Designing a minibinder for RimM

How does a small protein settle onto a surface where greasy side chains, charges of both signs and exposed backbone lie side by side? Covering the greasy parts is generally favorable, but any polar group buried along the way loses its water and needs a new partner. That is the problem posed by this site on ribosome maturation factor RimM from Tepidimonas alkaliphilus.

The target sequence: MLPADAVAVGWVRDAWGVRGWIRVQGVAQGGDALAHAKRWYLAPPDQGPLARAFQAFQAPVEVSVRQVRRHAAAWVACLDGITDRTQAQQLRGAVVHVARADFPPLQDPNEYYWVDLIGLQVVNRQGLALGVVRELLSTGPHAVLCLEDAASAPPRQRLIPFVGAYIDRVDLAAKRITVDWQPDYDD

The starting binder, 64 residues long: DEIELSEEELEEVIMFLYILMTNRGYKSEEIKESLEKLNDSELVELLKKLEKTHPDFRIKISPK

Predicted structure:
């Protein structure tokens, strides 16, 4: 039901007004995708108190987005088929997804969406697997890739600066980042 | 000292954490197991940590 490239970008907080609009809380950069996409995918929540109360649907549903507007620190949206406050209230807790294919295009070739980098395999120039990207830190003047190397005994984490000195290639099609990194850099 | 969250605040913190962890590739069961162990203060601290590492969905390779 969800597209294979669905990205969770927010959730429905509550109804907004009496004409079926909803207030959606985005996470970080999710607002760009929320505002850009013409279709959202709403999934039932499966964690916490909202999941116990949620009854609007049992499996993800696709909805057409008629309007989305920024409103304070959140978004307000008008969805096809949701026309009164009661309908909107029933959506509280739904997790909003946008297909990655529907994200706004990036113009800078050195710029990437965070979600595209998570899960990529990182190898050095010699083909040594260094781990999988689990996290990105944004501290100081540049980002840092946080890798998990589950093949080490014990499993270890590596921190590789996301800078031209170390990053040779980000290959999204191959799901791989090639870096100029030696294992002794970790120490 | 320790933080106590209202029911509404707990709901919001859990929803934020679920989304942030899902986008990091964690499966629903992994998230449940990780969050069940945490008290309200620990949940808030985890949220603050993950929000800081996601201040921007776009990331750029910095020059040398």
């Amino acid at each position: 039901m969800l597209p294979a490239d669905a990205v969770a970008v927010g959730w429905v907080r509550d109804a907004w007004g009496v004409r079926g609009w909803i207030r959606v809380q985005g996470v970080a950069q999710g607002g760009d995708a929320l505002a850009h996409a013409k279709r959202w995918y709403l999934a039932p929540p499966d964690q916490g108190p909202l999941a116990r109360a949620f009854q609007a649907f049992q499996a993800p549903v696709e909805v057409s987005v008629r309007q989305v507007r920024r409103h304070a620190a959140a978004w307000v949206a008008c969805l096809d088929g949701i026309t009164d406050r009661t309908q909107a209230q029933q959506l509280r807790g739904a997790v909003v997804h946008v297909a990655r294919a529907d994200f706004p295009p990036l113009q800078d070739p050195n710029e990437y969406y965070w979600v595209d980098l998570i899960g990529l395999q990182v190898v050095n120039r010699q083909g040594l697997a260094l781990g999988v990207v689990r996290e990105l830190l944004s501290t100081g003047p540049h980002a840092v890739l946080c890798l998990e190397d589950a093949a080490s005994a014990p499993p270890r984490q590596r921190l590789i600066p996301f800078v031209g000195a170390y990053i040779d290639r980000v290959d999204l099609a191959a799901k791989r980042i090639t870096v100029d990194w030696q294992p002794d850099y970790d120490d | 000292d320790e933080i106590e969250l209202s029911e509404e605040e707990l709901e919001e913190v859990i929803m934020f954490l679920y989304i942030l962890m899902t986008n990091r590739g964690y499966k629903s069961e992994e998230i449940k197991e990780s969050l069940e162990k945490l008290n309200d203060s620990e949940l808030v601290e985890l949220l603050k940590k993950l929000e800081k590492t996601h201040p921007d969905f776009r990331i750029k390779i910095s020059p040398k």

All structures and binding effects here are predicted by computer, and none is measured in a laboratory. Each design makes a few swaps in the binder and is compared with the current lead, the best design up to that point.

1. The first design swaps I to V at position 31, F to N at position 57 and K to Q at position 60. I31 grazes target Q47, F57 rests against target Q29, G30 and W114, and K60 forms a salt bridge with target D108. What is the expected binding outcome? Result: probably improved binding, and this becomes the current lead. N57 gives up the ring's packing but keeps a backbone hydrogen bond to target W114, Q60 hydrogen-bonds to target D108, and V31 has no steady contact. The ring seems dispensable, though the contacts do not explain the gain.

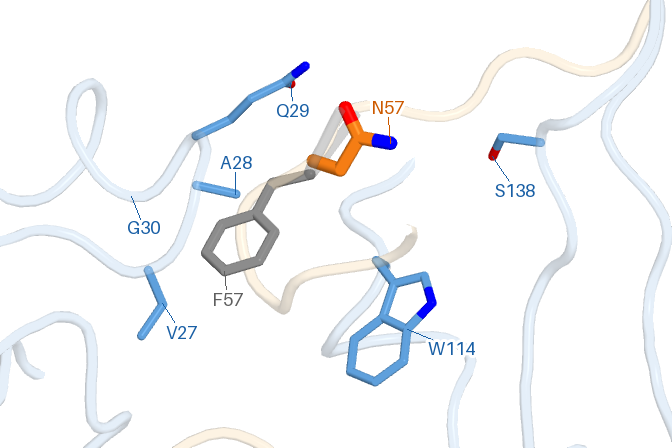
F to N at position 57 near target Q29, G30 and W114, with the old side chain gray, the new one orange and target residues blue. The close-ups each come from a single predicted structure, whose polar contacts are dashed; the discussion ignores those that don't recur across predictions.

2. Y18 lies against target D46 and Q47, N23 hydrogen-bonds to the backbone of target A8, and K64 touches target G164 and A165. Does swapping Y to R at position 18, N to M at position 23 and K to N at position 64 make a better binder? Result: no, it is predicted to be about the same, so the lead stays. R18 pairs with target D46, M23 trades its hydrogen bond for contact with target A28, and N64 bonds to the backbone of target A165. Gains and losses may cancel.

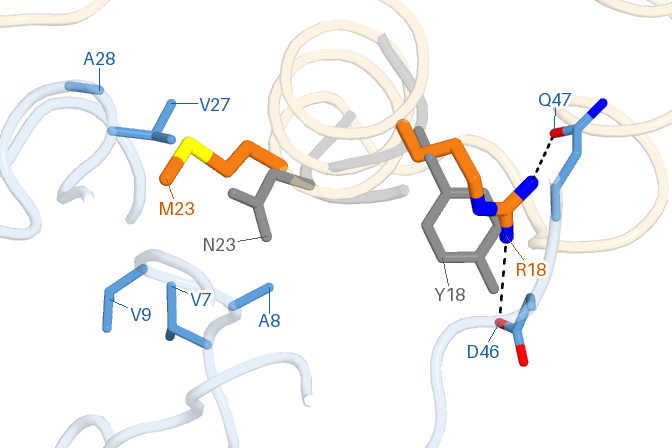
N to M at position 23 and Y to R at position 18, with target A8, A28, D46 and Q47.

3. S28 hydrogen-bonds to target D46 and Q47, while D56 leans on target F103 and Y113. Would S to K at position 28 and D to N at position 56 likely compromise the binder's hold? Result: yes, the predicted hold weakens. K28 gains a salt bridge to target D46 but loses the bond to Q47, and N56 only brushes the target. The new charge pair apparently cannot repay those losses.

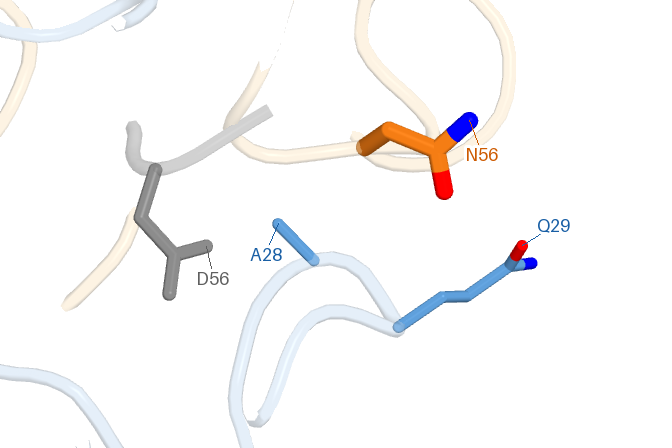
D to N at position 56 near target A28 and Q29, with the old binder laid onto the new pose.

4. This design swaps M to Q at position 15, K to Y at position 32 and D to G at position 56. M15 nestles against target W11 and L50, K32 touches target Q47, and D56 meets target F103 and Y113. Would binding be unaffected? Result: no, it is expected to drop. Q15 keeps its neighbors and bonds to the backbone of target G93, while Y32 and G56 make little contact. A polar amide in a greasy spot, or a floppier loop, could be responsible.

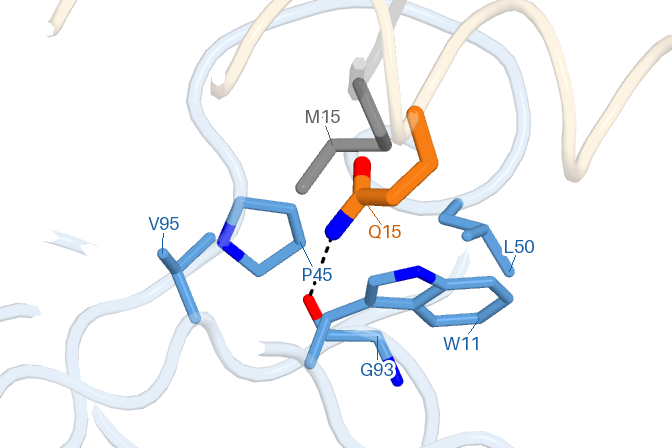
M to Q at position 15, with target W11, L50 and G93.

5. On the binder's first helix, E11 and E12 form salt bridges with target R92 and R13, respectively. In short, what is the expected effect of E to R at position 11 and E to K at position 12? Result: binding is expected to fall sharply. No reliable bound arrangement emerges, so new contacts cannot be read. Repulsion is the likely cause, since both swaps would put positive charge opposite an arginine.

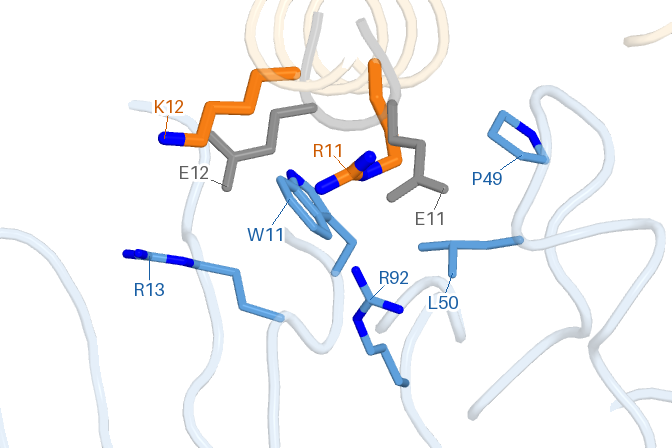
E to R at position 11 and E to K at position 12, with target W11, R13 and R92.

6. T53 rests on target W114, and N57 shares a backbone hydrogen bond with that same residue. What binding outcome is expected from T to Y at position 53 and N to H at position 57? Result: probably diminished binding. Y53 lies on target E135 and L137, and H57 keeps the backbone bond while touching target Q29. Binder P55 loses its backbone bond to target V115, suggesting that the larger rings displace the loop.

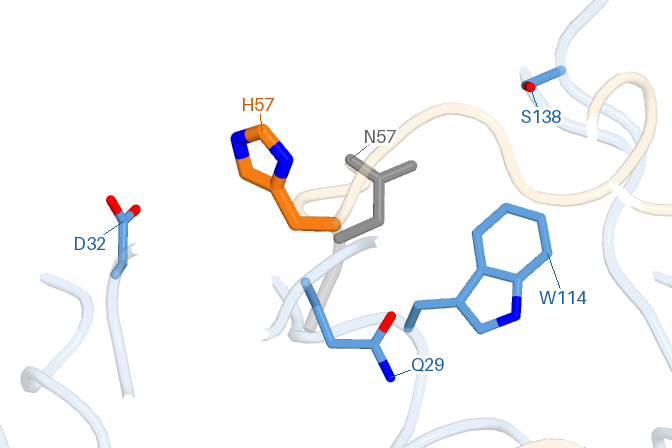
N to H at position 57, with target Q29, D32, W114 and S138.

7. R24 lies on target W114 and pairs with target E135, while P55 sits against target V7, V27 and V115. Do R to E at position 24 and P to E at position 55 make a better binder? Result: no, a far worse one is predicted. E24 puts negative charge beside target E135, and E55 merely skims target A28. Repulsion and lost proline packing may both contribute.

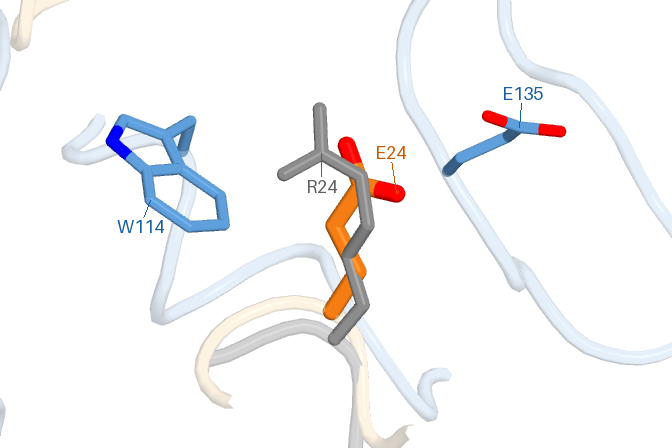
R to E at position 24, with target W114 and E135.

8. N23 bonds to the backbone of target A8, and L38 has no lasting target contact. Would N to G at position 23 and L to M at position 38 loosen the binder's hold? Result: unlikely; the modelled hold tightens, making this the current lead. G23 lightly touches the target and M38 stays out of contact. Binder M15 gains target V95 and binder I19 gains target V9, while binder E11 loses its salt bridge. Removing a side chain may let the helix settle differently, though neither swap is tested alone.

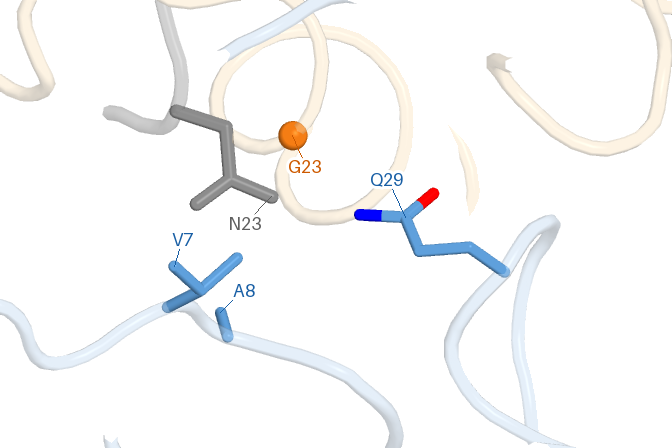
N to G at position 23, with target V7, A8 and Q29.

9. T22 grazes target A8 and V115. In the binder's tail, S62 touches target H142 and V163 and makes backbone hydrogen bonds with target F162 and G164. Would T to S at position 22 and S to P at position 62 leave binding unaffected? Result: no, predicted binding drops steeply. S22 has no steady contact, and P62 retains only target V163. Proline lacks a backbone NH and restricts the chain's shape, which plausibly explains the lost bonds.

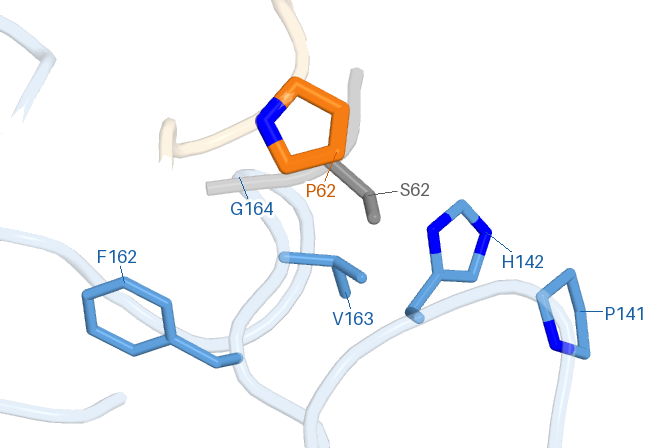
S to P at position 62, with target H142, F162, V163 and G164.

10. In the current lead, K32 forms a salt bridge with target D46, and S62 bonds to target F162 and G164. What should K to Y at position 32 and S to I at position 62 do to binding? Result: they are expected to diminish it greatly. Y32 exchanges the salt bridge for contact with target Q47 and G48, while I62 keeps serine's contacts. The lost charge pair may matter, or a branched side chain may fit poorly in ways the contacts do not show.

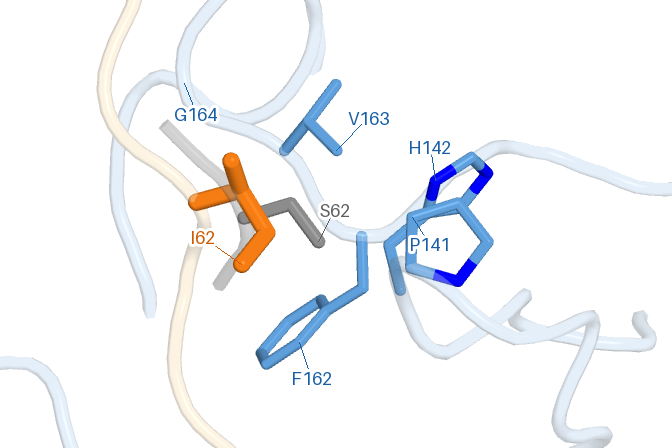
S to I at position 62, with target H142, F162, V163 and G164.

11. Here the swaps are D to M at position 1, Q to K at position 60 and S to K at position 62. D1 has no steady partner, Q60 bonds to target D108, and S62 pairs with the target backbone. What is the expected outcome? Result: probably much weaker binding. M1 stays free and K60 restores the salt bridge to target D108. K62 gains a bond to target P141 but loses target H142 and the backbone bond to F162. Position 62 is the likeliest culprit, as every replacement there accompanies a large loss.

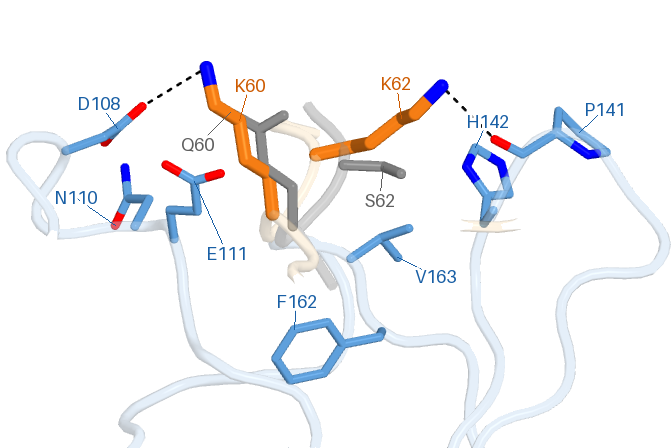
S to K at position 62 and Q to K at position 60, with target D108, P141, H142 and F162.

12. I19 sits among target A8, V9, G10, W11, V27 and V95, and Q60 contacts target D108 and N110. Do I to T at position 19 and Q to N at position 60 improve the binder? Result: no, it is predicted to be far worse. T19 no longer reaches target W11 or V95, while N60 keeps the bond to target D108 and shifts from N110 to E111. Smaller, more polar threonine probably covers this greasy patch poorly.

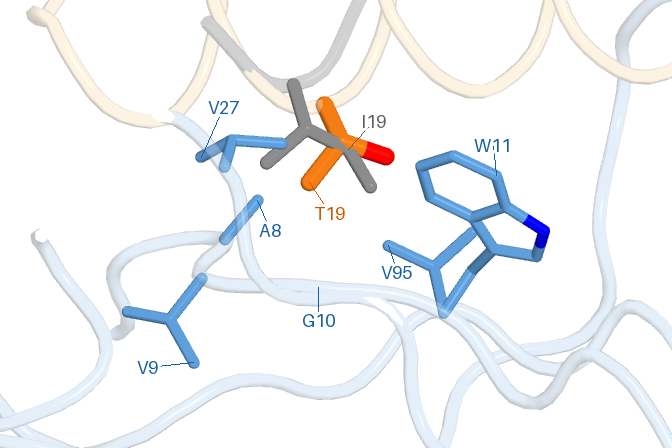
I to T at position 19, with target A8, W11, V27 and V95.

13. This design swaps G to K at position 23, I to Y at position 59 and I to V at position 61. G23 skims the surface, I59 fits among target W114, L117, L136, A143 and F162, and I61 meets target Y112, F162, V163 and I167. Is the hold likely to suffer? Result: yes, severely, according to the prediction. The binder finds no dependable placement. Tyrosine may overfill its pocket, valine may underfill its own, or lysine may crowd the helix.

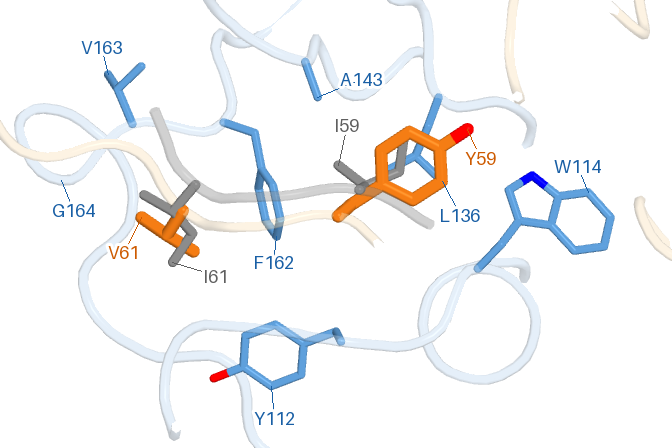
I to Y at position 59 and I to V at position 61, with target Y112, W114, L136 and F162.

14. F16 lies against target W11 and V27, and Q60 hydrogen-bonds to target D108. Is it true that F to R at position 16 and Q to R at position 60 leave binding unaffected? Result: no, predicted binding rises, and this becomes the current lead. R60 forms a salt bridge with target D108 while still touching N110. R16 stays on target W11 despite the like charge of nearby target R13, and binder E11 regains target R92. These salt bridges may outweigh the repulsion, but neither swap can take sole credit.

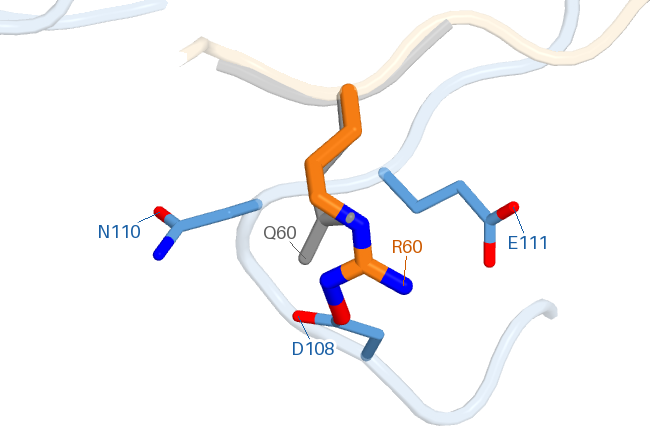
Q to R at position 60, with target D108, N110 and E111.

15. P55 now only grazes target A28, while R58 pairs with target D32 and lies along target L106 and E111. Briefly, what is expected from P to I at position 55 and R to Y at position 58? Result: a large predicted loss of binding. I55 reaches target L136, L137 and S138, and Y58 touches target L106 and Y113 without the salt bridge. The new packing seems a poor trade for arginine's charge, proline's rigidity or both.

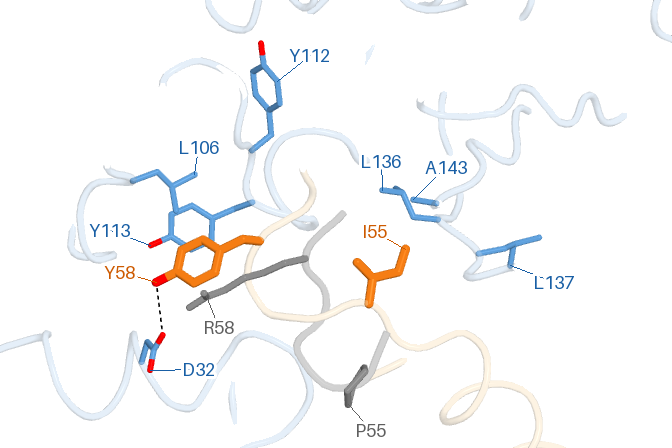
R to Y at position 58 and P to I at position 55, with target D32, L106, Y113, L136 and L137.

16. Y26 hydrogen-bonds to target E135, and K32 touches target Q47 and bonds to it through its own backbone. What is the expected outcome of Y to K at position 26 and K to L at position 32? Result: probably greatly diminished binding. K26 finds no steady partner, and L32 touches target Q47 without the bond. Binder E7 and L10 also leave target P49, so the lost bonds may have helped position the helices.

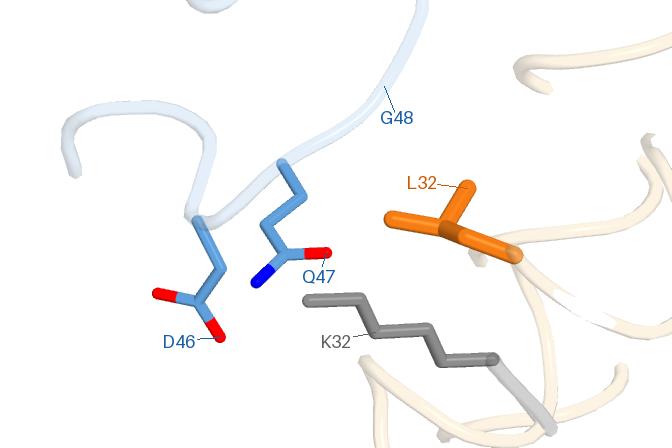
K to L at position 32, with target D46, Q47 and G48.

The best overall is design 14, predicted to bind far better than the start. It carries R16, G23, V31, M38, N57 and R60, accumulated through designs 1, 8 and 14.

Its sequence: DEIELSEEELEEVIMRLYILMTGRGYKSEEVKESLEKMNDSELVELLKKLEKTHPDNRIRISPK

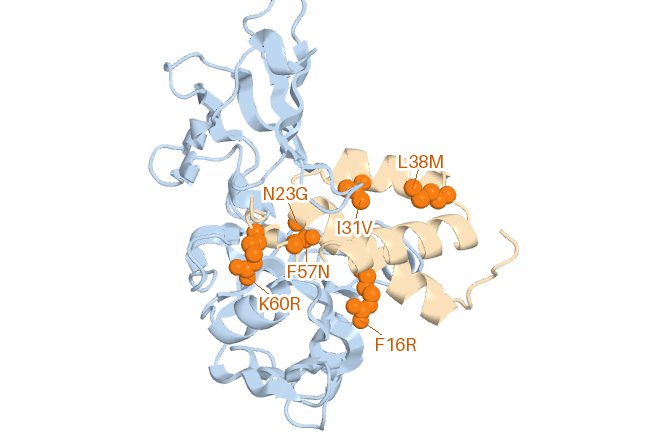
The whole final complex, with the target pale blue, the binder pale orange and side chains that differ from the start as orange spheres.

So what does RimM want from a binder? The predictions favor two main contact regions. On the first helix, they favor hydrophobic M15 and I19 over the patch around target W11, V27 and V95, with acidic E11 and E12 facing target R92 and R13. Position 16 accepts arginine, position 23 does well as glycine, and R24 lies against target W114.

Along the binder's strand and tail, they favor isoleucines at 59 and 61 beside target F162, arginines at 58 and 60 facing target D32 and D108, and a small serine at 62. Backbone hydrogen bonds from positions 57, 59, 61 and 62 tie this stretch down. Between the two regions, binder Y26, S28, K32, P55 and D56 look worth keeping.

Because the swaps come in groups, these preferences remain inferences. The predictions argue against reversing the charges at 11, 12 or 24, placing polar side chains at 15 or 19, resizing the isoleucines at 59 and 61, and putting proline or bulk at 62.